# A Nanobody on a Sigma-70 Region 2 Domain: Reading a Helical Surface Residue by Residue

The target is an RNA polymerase sigma-70 region 2 domain-containing protein from unclassified Mesorhizobium, and the sequence used here may be only one domain of it. The binder, a nanobody, covers a surface where helices supply a greasy patch and a loop supplies polar edges. On the target, L18, L19, L45, A48, I49, L61 and L65 form the apolar part. The acidic residues D15, E42, E46 and E50 lie around it, and the loop residues Y52, R55 and A57 border one side.

In the starting design, CDR2 of the binder covers most of the greasy patch through F52, F55 and F56. S54 hydrogen-bonds to D15 of the target, and R58 lies against E46 and I49. CDR1 brings F32 and V33 to Y52, while CDR3 follows the loop from Y52 to A57. All of this, poses and rankings alike, is a structure prediction model's reading of the interface; nothing here has been measured in a laboratory.

Target sequence: MPFKDKDLLPGQCGDEHLLGALRIMARQYRGGSAKSAEKLVELTLETAIEEYGRRPADMSLFRWLRAIMQRHLN

Starting nanobody, the first template: QVQLQESGGGLVQPGGSLRLSCAASGSTGNIFVMGWYRQAPGKQRELVAAIFLSFFTRYADSVKGRFTISRDNAKNTVYLQMNSLKPEDTAVYYCTAATPRRPGRYWGQGTQVTVSS

Here is the predicted structure of the unmutated complex.
Amino acid sequence: MPFKDKDLLPGQCGDEHLLGALRIMARQYRGGSAKSAEKLVELTLETAIEEYGRRPADMSLFRWLRAIMQRHLN
Amino acid sequence: QVQLQESGGGLVQPGGSLRLSCAASGSTGNIFVMGWYRQAPGKQRELVAAIFLSFFTRYADSVKGRFTISRDNAKNTVYLQMNSLKPEDTAVYYCTAATPRRPGRYWGQGTQVTVSS
């Protein structure tokens, strides 16, 4: 189920859903290597912390994180 | 539409501890990052610590093992526990936050931390 920004509140079930979605997506990109997938999630969130001031206003939080993760694949 | 208020700064001796707090108020729905930056005189502002939602933290290498960021989601408040303080930690510490509705970062006005004999 796609996440929406308004569904994500600090300390609520939405946090775990987003983390779970990131982990699933990373495993799909990294062919089932759990270590490689967890590193990809880590890199994505590190970059998000560095760049969140420049997130485009028309991009949802999930779409933005997906774009960041994709940058780390290349 | 989000206001950030820092507190807890002050003067402390080397080896001491301080706990910074930053409360967010106003239109605070969906804050997905809160964090701390610091700036010493004549230097560029640098990340100290940040927390993404409630599950991912990042620290500058210079503070790892000494500083701990935490967040109270019910209060929209972030904390920075600073232990084993060194003179090099002297700076103005700024709280930051980001929401999905607005690009950019909200910034607090800063709180001075001075570590000196």
């Amino acid at each position: 189920m796609p996440f929406k920004d308004k569904d994500l509140l600090p300390g609520q079930c939405g946090d775990e859903h987003l983390l779970g979605a990131l982990r699933i997506m990373a495993r799909q990109y990294r062919g089932g290597s759990a270590k490689s997938a967890e590193k990809l999630v880590e890199l994505t969130l590190e970059t998000a912390i560095e760049e969140y001031g420049r997130r485009p206003a028309d991009m949802s939080l999930f779409r933005w994180l997906r774009a960041i993760m994709q940058r780390h694949l290349n | 539409q989000v206001q950030l208020q820092e507190s807890g700064g002050g003067l402390v001796q080397p080896g001491g501890s301080l706990r910074l707090s930053c409360a967010a108020s106003g239109s605070t729905g969906n804050i997905f990052v809160m964090g701390w930056y610091r700036q010493a005189p004549g230097k560029q502002r640098e990340l100290v610590a940040a927390i993404f939602l409630s599950f991912f933290t990042r620290y500058a290498d210079s503070v790892k093992g000494r500083f701990t960021i935490s967040r109270d989601n019910a209060k929209n408040t972030v904390y920075l526990q600073m232990n084993s303080l060194k003179p090099e930690d002297t700076a103005v510490y700024y709280c930051t936050a980001a929401t999905p509705r607005r690009p950019g970062r909200y910034w607090g006005q800063g709180t001075q931390v001075t570590v000196s004999s």

Each variant below is compared with the template, the best design so far, which changes only when a variant ranks better.

## 1. N30K/F56L

Two binder loops change. In CDR1, N30 sits lightly near D5, K6, L8 and L9 of the target, and lysine replaces it. In CDR2, F56 lies against E42, L45, E46 and I49, and leucine takes its place.

The variant ranks far worse, and the template stays as it is. The model settles on no trustworthy placement for it, so no new contacts can be read. Leucine is smaller than phenylalanine and has no ring, which may cost cover over L45 and I49, but the share owed to N30K is unknown.

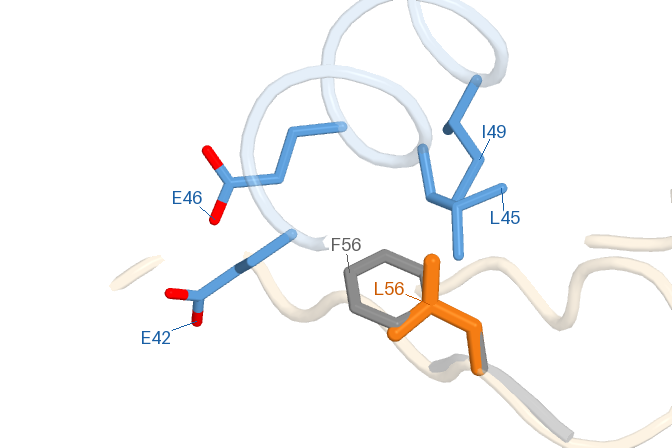
F56L, with the variant laid onto the earlier design's pose, near target residues E42, L45, E46 and I49 (old side chain gray, new one orange, target residues blue). Each close-up shows one of several predicted models, with close polar atoms joined by dashes; the text goes by what most predictions agree on, which may be fewer bonds.

## 2. F52I

F52, in CDR2, reaches the heart of the greasy patch, touching L18, L45, A48, I49 and L65. The substitution puts isoleucine there, still apolar but smaller and without a ring.

The variant is expected to be a weaker binder than the template, which is kept. The predicted pose is too uncertain to show what isoleucine touches. Lost bulk is a plausible cause with the neighbors present in this template.

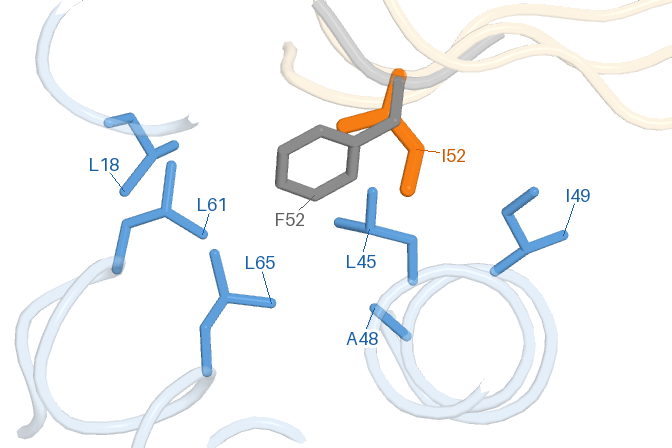
F52I beside target residues L18, L45, A48, I49, L61 and L65.

## 3. S54K/R105D

S54 in CDR2 hydrogen-bonds to D15, through both its backbone and its side chain. R105 in CDR3 uses its side chain to hydrogen-bond to the backbone of E50 and also rests on Y52. Here lysine replaces the serine and aspartate replaces the arginine.

Predicted affinity decreases sharply, and neither substitution is carried forward. Again the model offers no dependable pose. Aspartate brings negative charge close to the acidic E50, a likely source of repulsion, though the pair cannot be separated into its two parts.

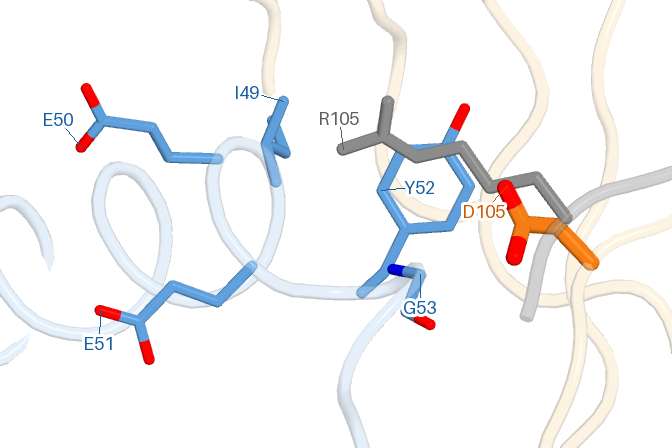
R105D near target residues I49, E50, E51, Y52 and G53.

## 4. F32W/F55L

F32 of CDR1 touches Y52 and L61 of the target, and F55 of CDR2 touches D15, L19 and L45. The first becomes tryptophan, a larger aromatic, and the second becomes leucine, a smaller aliphatic.

This variant ranks worse, so the template is unchanged. With no reliable pose to examine, the contacts do not explain the result. The larger ring at 32 may fit poorly, but the change at 55 could matter as much.

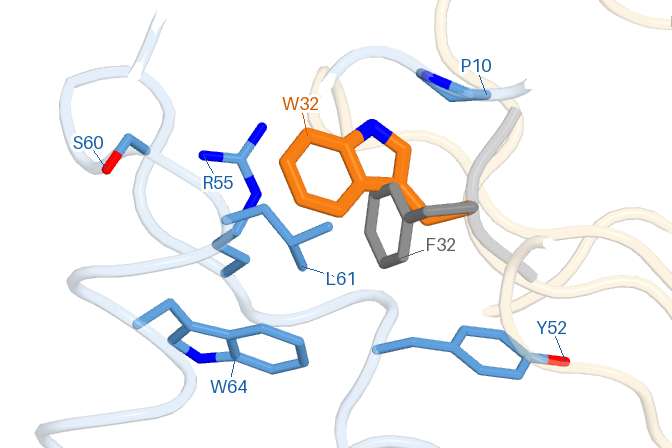
F32W among target residues P10, Y52, R55, S60, L61 and W64.

## 5. F52T/T96V

Position 52 changes again, this time to threonine, so a small side chain with a hydroxyl faces L18, L45, A48, I49 and L65. In CDR3, T96, which hydrogen-bonds to Y52, becomes valine.

The combination is predicted to destabilize the complex strongly, and the template stands. Its pose cannot be trusted either. Threonine offers less apolar surface than phenylalanine, and valine's side chain cannot hydrogen-bond; either loss, or both, could contribute.

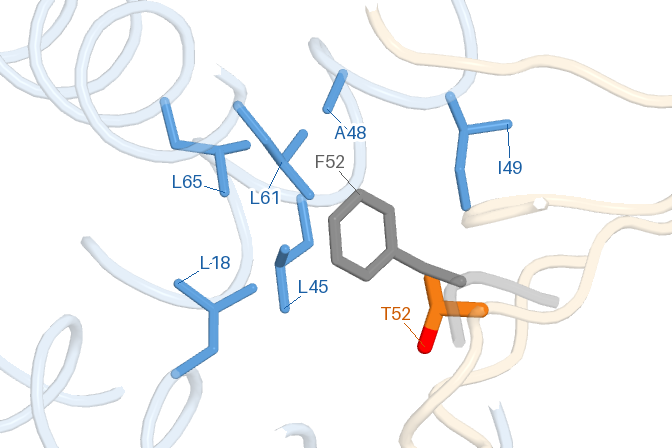
F52T, laid onto the earlier design's pose, with target residues L18, L45, A48, I49, L61 and L65.

## 6. G104H

G104 lies near the end of CDR3, where it only skims Y52 and G53 of the target. Histidine adds a ring to a position that had no side chain.

Predicted affinity is essentially unchanged, and glycine stays in the template. The new histidine merely skims G53. It seems to find no partner that would repay its extra size.

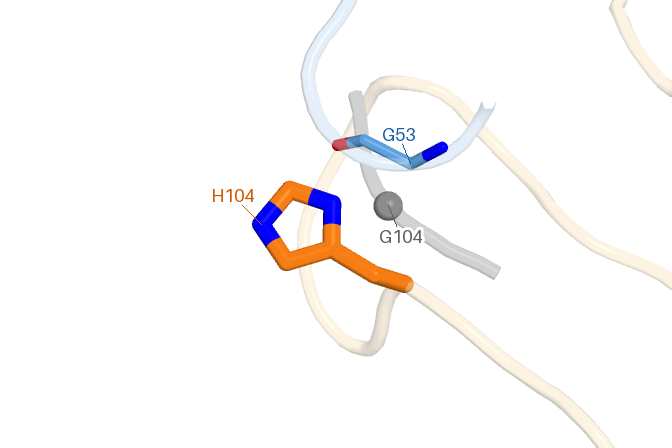
G104H near target residue G53.

## 7. V33I

V33, in CDR1, rests on Y52. Isoleucine keeps the side chain apolar and branched, and adds one carbon.

The variant ranks better and becomes the new template, so I33 is carried forward. I33 now reaches I49 as well as Y52, while F52 gives up its own contact with I49. The longer side chain probably helps by joining the helical patch to the loop tyrosine. Since this is the only substitution, the predicted gain belongs to it.

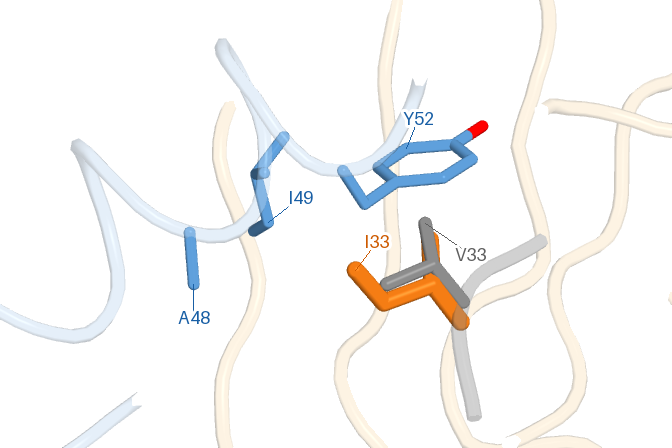
V33I with target residues A48, I49 and Y52.

## 8. I33L/R58K/R102K

The new I33, touching I49 and Y52, becomes leucine. In CDR2, R58 lies against E46 and forms a salt bridge with E50; lysine replaces it. In CDR3, R102 passes close to R55 and also becomes lysine.

Together these substitutions are expected to make a weaker binder, and none is kept. Yet the contacts look much alike: L33 still meets I49 and Y52, K58 keeps the salt bridge and touches I49 in place of E46, and K102 still only grazes R55. The contacts give no clear reason for the drop, and no one substitution can be blamed.

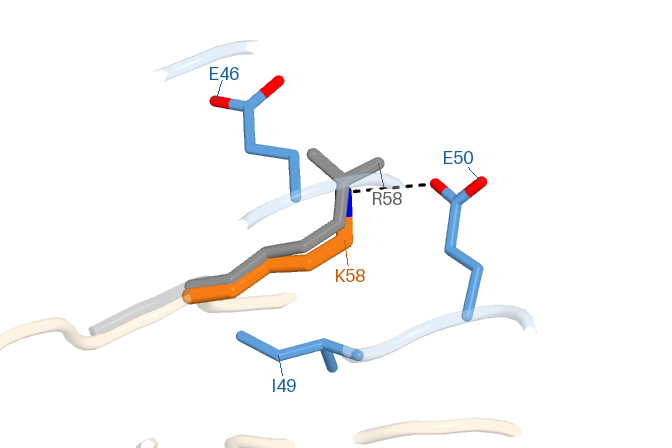
R58K near target residues E46, I49 and E50.

## 9. F52Y

In this template F52 touches L18, L45 and L65. Tyrosine keeps the aromatic ring and adds a hydroxyl group.

The variant ranks far worse, and F52 remains. No pose emerges that could be read with confidence. The likely problem is polarity, because the hydroxyl would have to sit among leucines that offer it no side-chain hydrogen bond.

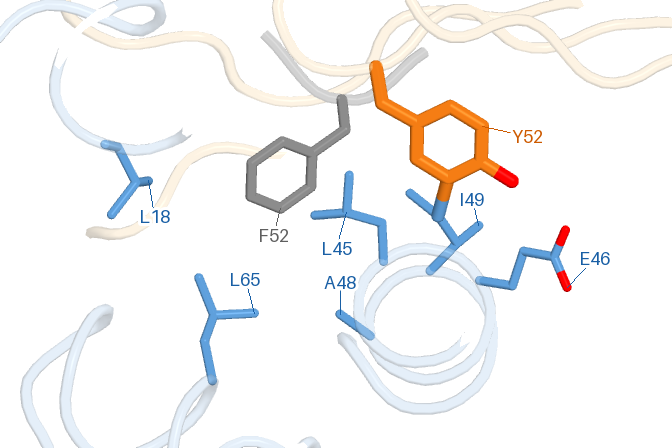
F52Y among target residues L18, L45, E46, A48, I49 and L65.

## 10. F32I/L53V/P100D

F32 now touches L61 and W64 of the target, and isoleucine replaces it. L53 in CDR2, which touches D15 and L18, becomes valine. P100 in CDR3, whose backbone hydrogen-bonds to R55, becomes aspartate.

The three changes leave the ranking about where it was, and the template is retained. I32 meets Y52 and L61, V53 keeps only D15, and D100 preserves the backbone bond to R55. Elsewhere F52 gains A48 and I49 but loses L18, and the S54 backbone lets go of D15. Gains and losses may offset one another, which would hide any single effect.

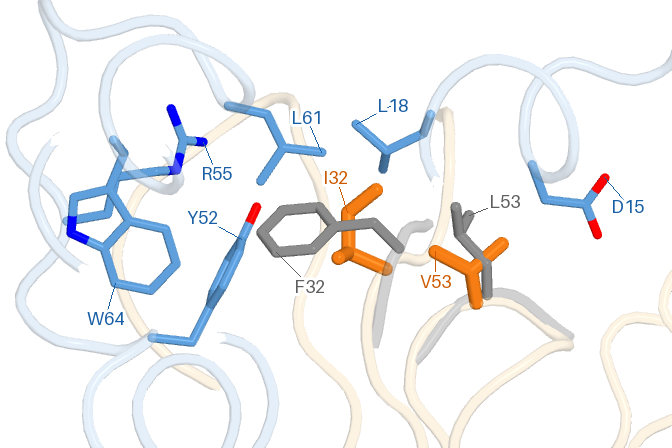
F32I and L53V near target residues D15, L18, Y52, R55, L61 and W64.

## 11. R105S

R105 in CDR3 hydrogen-bonds through its side chain to the backbone of E50 and rests on Y52 and G53. Serine is much shorter and carries no charge.

The variant ranks level with the template, which keeps its arginine. S105 holds on to Y52 but loses the other contacts. The arginine's reach toward E50 therefore appears to add little to predicted affinity.

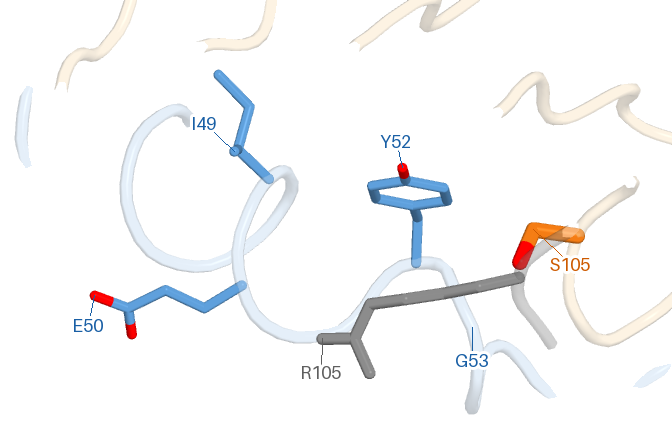
R105S with target residues I49, E50, Y52 and G53.

## 12. I33Y/F55Y/R58F

Three contact positions become aromatic. I33 touches I49 and Y52; F55 touches D15, L19 and L45; R58 rests on E46 and forms a salt bridge with E50. Tyrosine enters at 33 and 55, and phenylalanine at 58.

The variant is predicted to be a far weaker binder, and the template does not change. The model cannot place it with any certainty. Phenylalanine carries no charge to pair with E50, a probable loss, although the two tyrosines may also do harm.

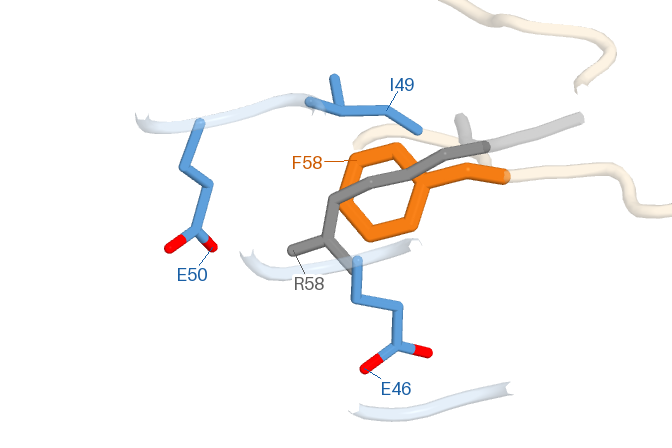
R58F near target residues E46, I49 and E50.

## 13. R58K/P103G

Lysine returns at position 58, where the template's arginine touches E46 and forms a salt bridge with E50. In CDR3, P103 rests on A57 and is replaced by glycine.

This pair ranks better, so K58 and G103 join I33 in the template. K58 keeps the salt bridge and touches both E46 and I49. G103 has only light contact with the loop from Y52 to A57, and R105 loses its hydrogen bond to the backbone of E50. Lysine preserves the positive charge that E50 favors, but the pair does not show which substitution brings the gain.

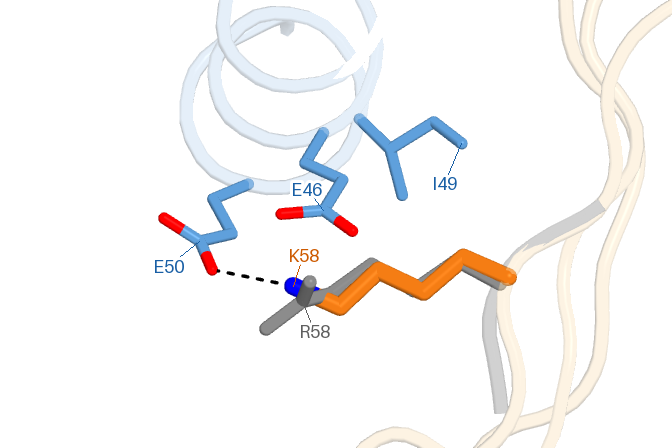
R58K with target residues E46, I49 and E50.

## 14. F52I/P100S/R105A

Isoleucine returns at 52, where F52 touches L18, L45, L61 and L65. P100, bound to R55 through its backbone, becomes serine. R105, now touching only Y52, becomes alanine.

The variant is predicted to stabilize the complex relative to the template, and all three substitutions are carried forward. The binder shifts on the target. I52 meets L45 and I49, S100 keeps its backbone bond to R55 and touches L61, and A105 still meets Y52. The backbones of T99 and G104 now hydrogen-bond to R55, with G104 meeting the target's backbone, and L47 of the framework reaches I49. In exchange, F32 loses Y52 and F55 loses L45. The added hydrogen bonds may outweigh the smaller side chain at 52, but the credit belongs to the set.

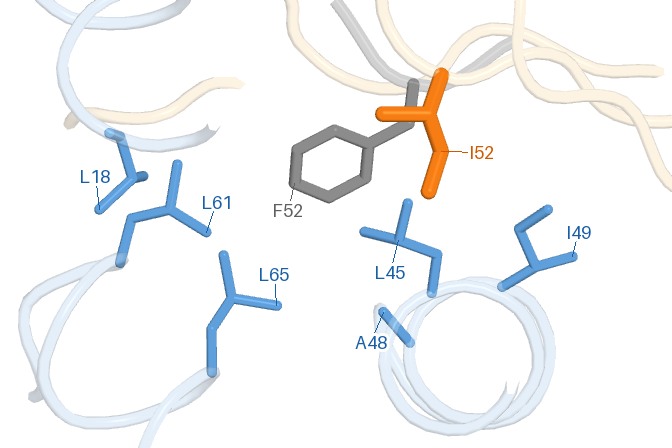
F52I among target residues L18, L45, A48, I49, L61 and L65.

## 15. A50I/K58T/R102L

A50 of CDR2 rests on I49, and isoleucine enlarges it. K58 touches I49 and forms a salt bridge with E50; threonine replaces it. R102 hydrogen-bonds to R55 through its backbone, and its side chain becomes that of leucine.

Predicted affinity falls steeply, and the template is kept. No placement is firm enough to interpret. Threonine has no charge to offer E50, which is a likely cost, while the extra bulk at 50 and the change at 102 remain possible contributors.

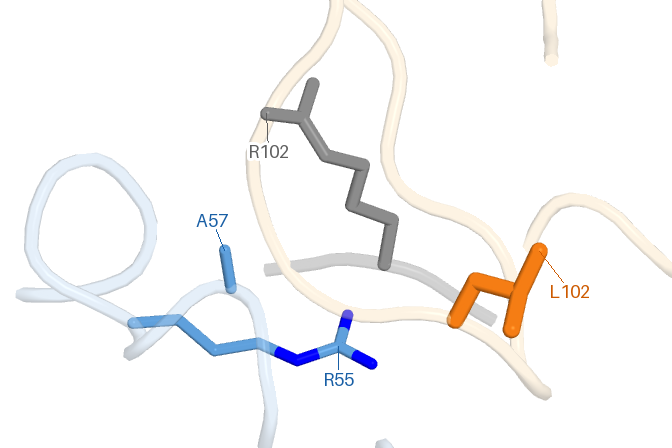
R102L near target residues R55 and A57.

## 16. F32Y/G104D

F32 touches L61 and W64, and tyrosine adds a hydroxyl to its ring. G104 shares a backbone-to-backbone hydrogen bond with R55, and aspartate replaces it.

The pair ranks worse, leaving the template in place. Y32 keeps both of its contacts, but D104 only brushes G53 and R55, the backbone bond is gone, and L47 loses I49. The missing hydrogen bond is the clearest visible cost, though Y32 may share in it.

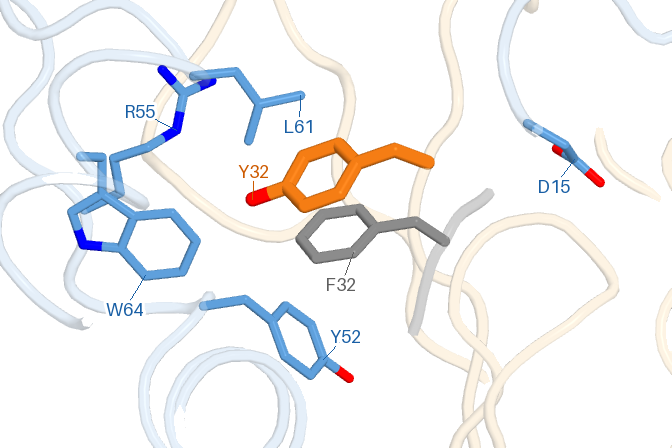
F32Y with target residues D15, Y52, R55, L61 and W64.

## 17. A98G

A98, in CDR3, rests its small methyl group on Y52. Glycine removes that methyl.

The model sees no real difference in affinity, so alanine stays. G98 retains only a faint contact with Y52. One methyl group here seems to count for little.

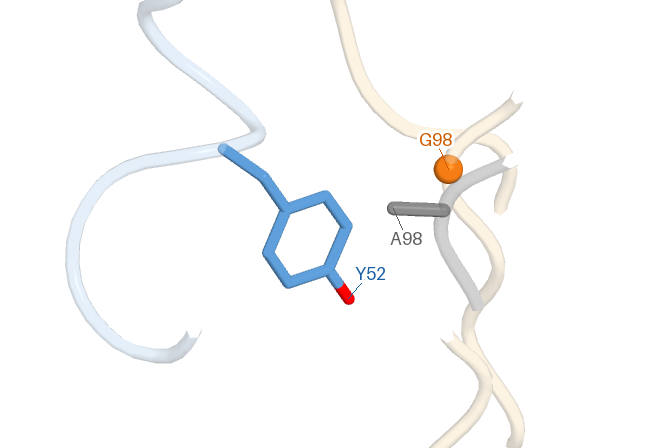
A98G beside target residue Y52.

## 18. F55V

F55 of CDR2 now touches only L19 of the target. Valine is still apolar but much smaller.

The variant ranks better, and V55 enters the template. V55 itself just grazes L19, while N30 gains a hydrogen bond to D15. The smaller side chain may allow that bond, and as the only substitution it accounts for the predicted gain.

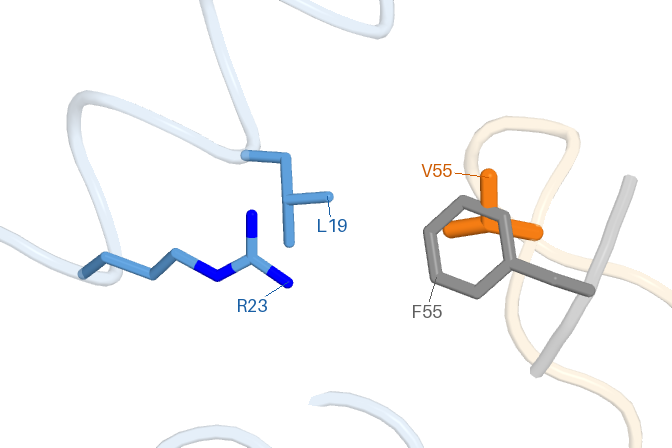
F55V near target residues L19 and R23.

## The final design

The last template is the best design overall. It carries V33I, F52I, F55V, R58K, P100S, P103G and R105A, and it ranks far better than the starting design, with a confidently predicted interface.

Final nanobody: QVQLQESGGGLVQPGGSLRLSCAASGSTGNIFIMGWYRQAPGKQRELVAAIILSVFTKYADSVKGRFTISRDNAKNTVYLQMNSLKPEDTAVYYCTAATSRRGGAYWGQGTQVTVSS

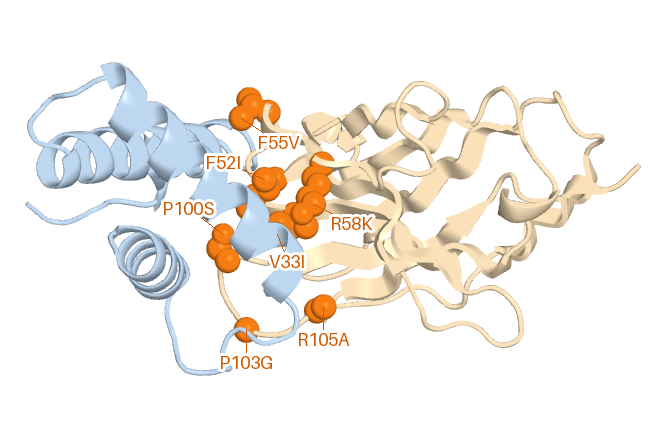
The whole final complex, with the target pale blue, the binder pale orange, and the side chains that differ from the start shown as orange spheres.

## What this target wants from a binder

The predictions favor an apolar center in CDR2. Position 52 faces the leucines and I49 and wants a purely apolar side chain: tyrosine alone ranks far worse, and threonine does so alongside T96V. Isoleucine depends on its surroundings, being worse alone in the first template but part of a better set later. Phenylalanine at 56 covers L45 and I49 between E42 and E46, and it is worth keeping, though its only replacement was tested together with N30K.

Next to that center, size needs care. Isoleucine at 33 bridges I49 and Y52 and is favored on its own evidence, whereas leucine and tyrosine appear only in losing combinations. Valine at 55 is favored over phenylalanine, and alanine at 50 is a sensible choice while isoleucine there remains tied to a poor trio. At 32, phenylalanine suits L61 and W64. Tryptophan and tyrosine occur in weaker pairs, but isoleucine in a neutral trio suggests that a ring may not be essential.

The acidic rim calls for complementary polar groups. A basic residue at 58 can pair with E50; lysine belongs to one better pair and one worse trio, while uncharged replacements occur only in far worse combinations. Asparagine at 30 and serine at 54 can both hydrogen-bond to D15, so both merit keeping.

CDR3 works largely through its backbone. Positions 99, 100, 102 and 104 hydrogen-bond to R55 in the final model, which argues for loop shapes that keep those bonds. Glycine at 104 is a safe choice: histidine gains nothing, and aspartate accompanies a loss. T96 hydrogen-bonds to Y52, and position 98 tolerates glycine. At 105 a long arginine is not required, since serine is neutral and alanine sits in a better set.

The main things to avoid are polar groups at 52, loss of positive charge at 58 and, more tentatively, an acid at 105 near E50.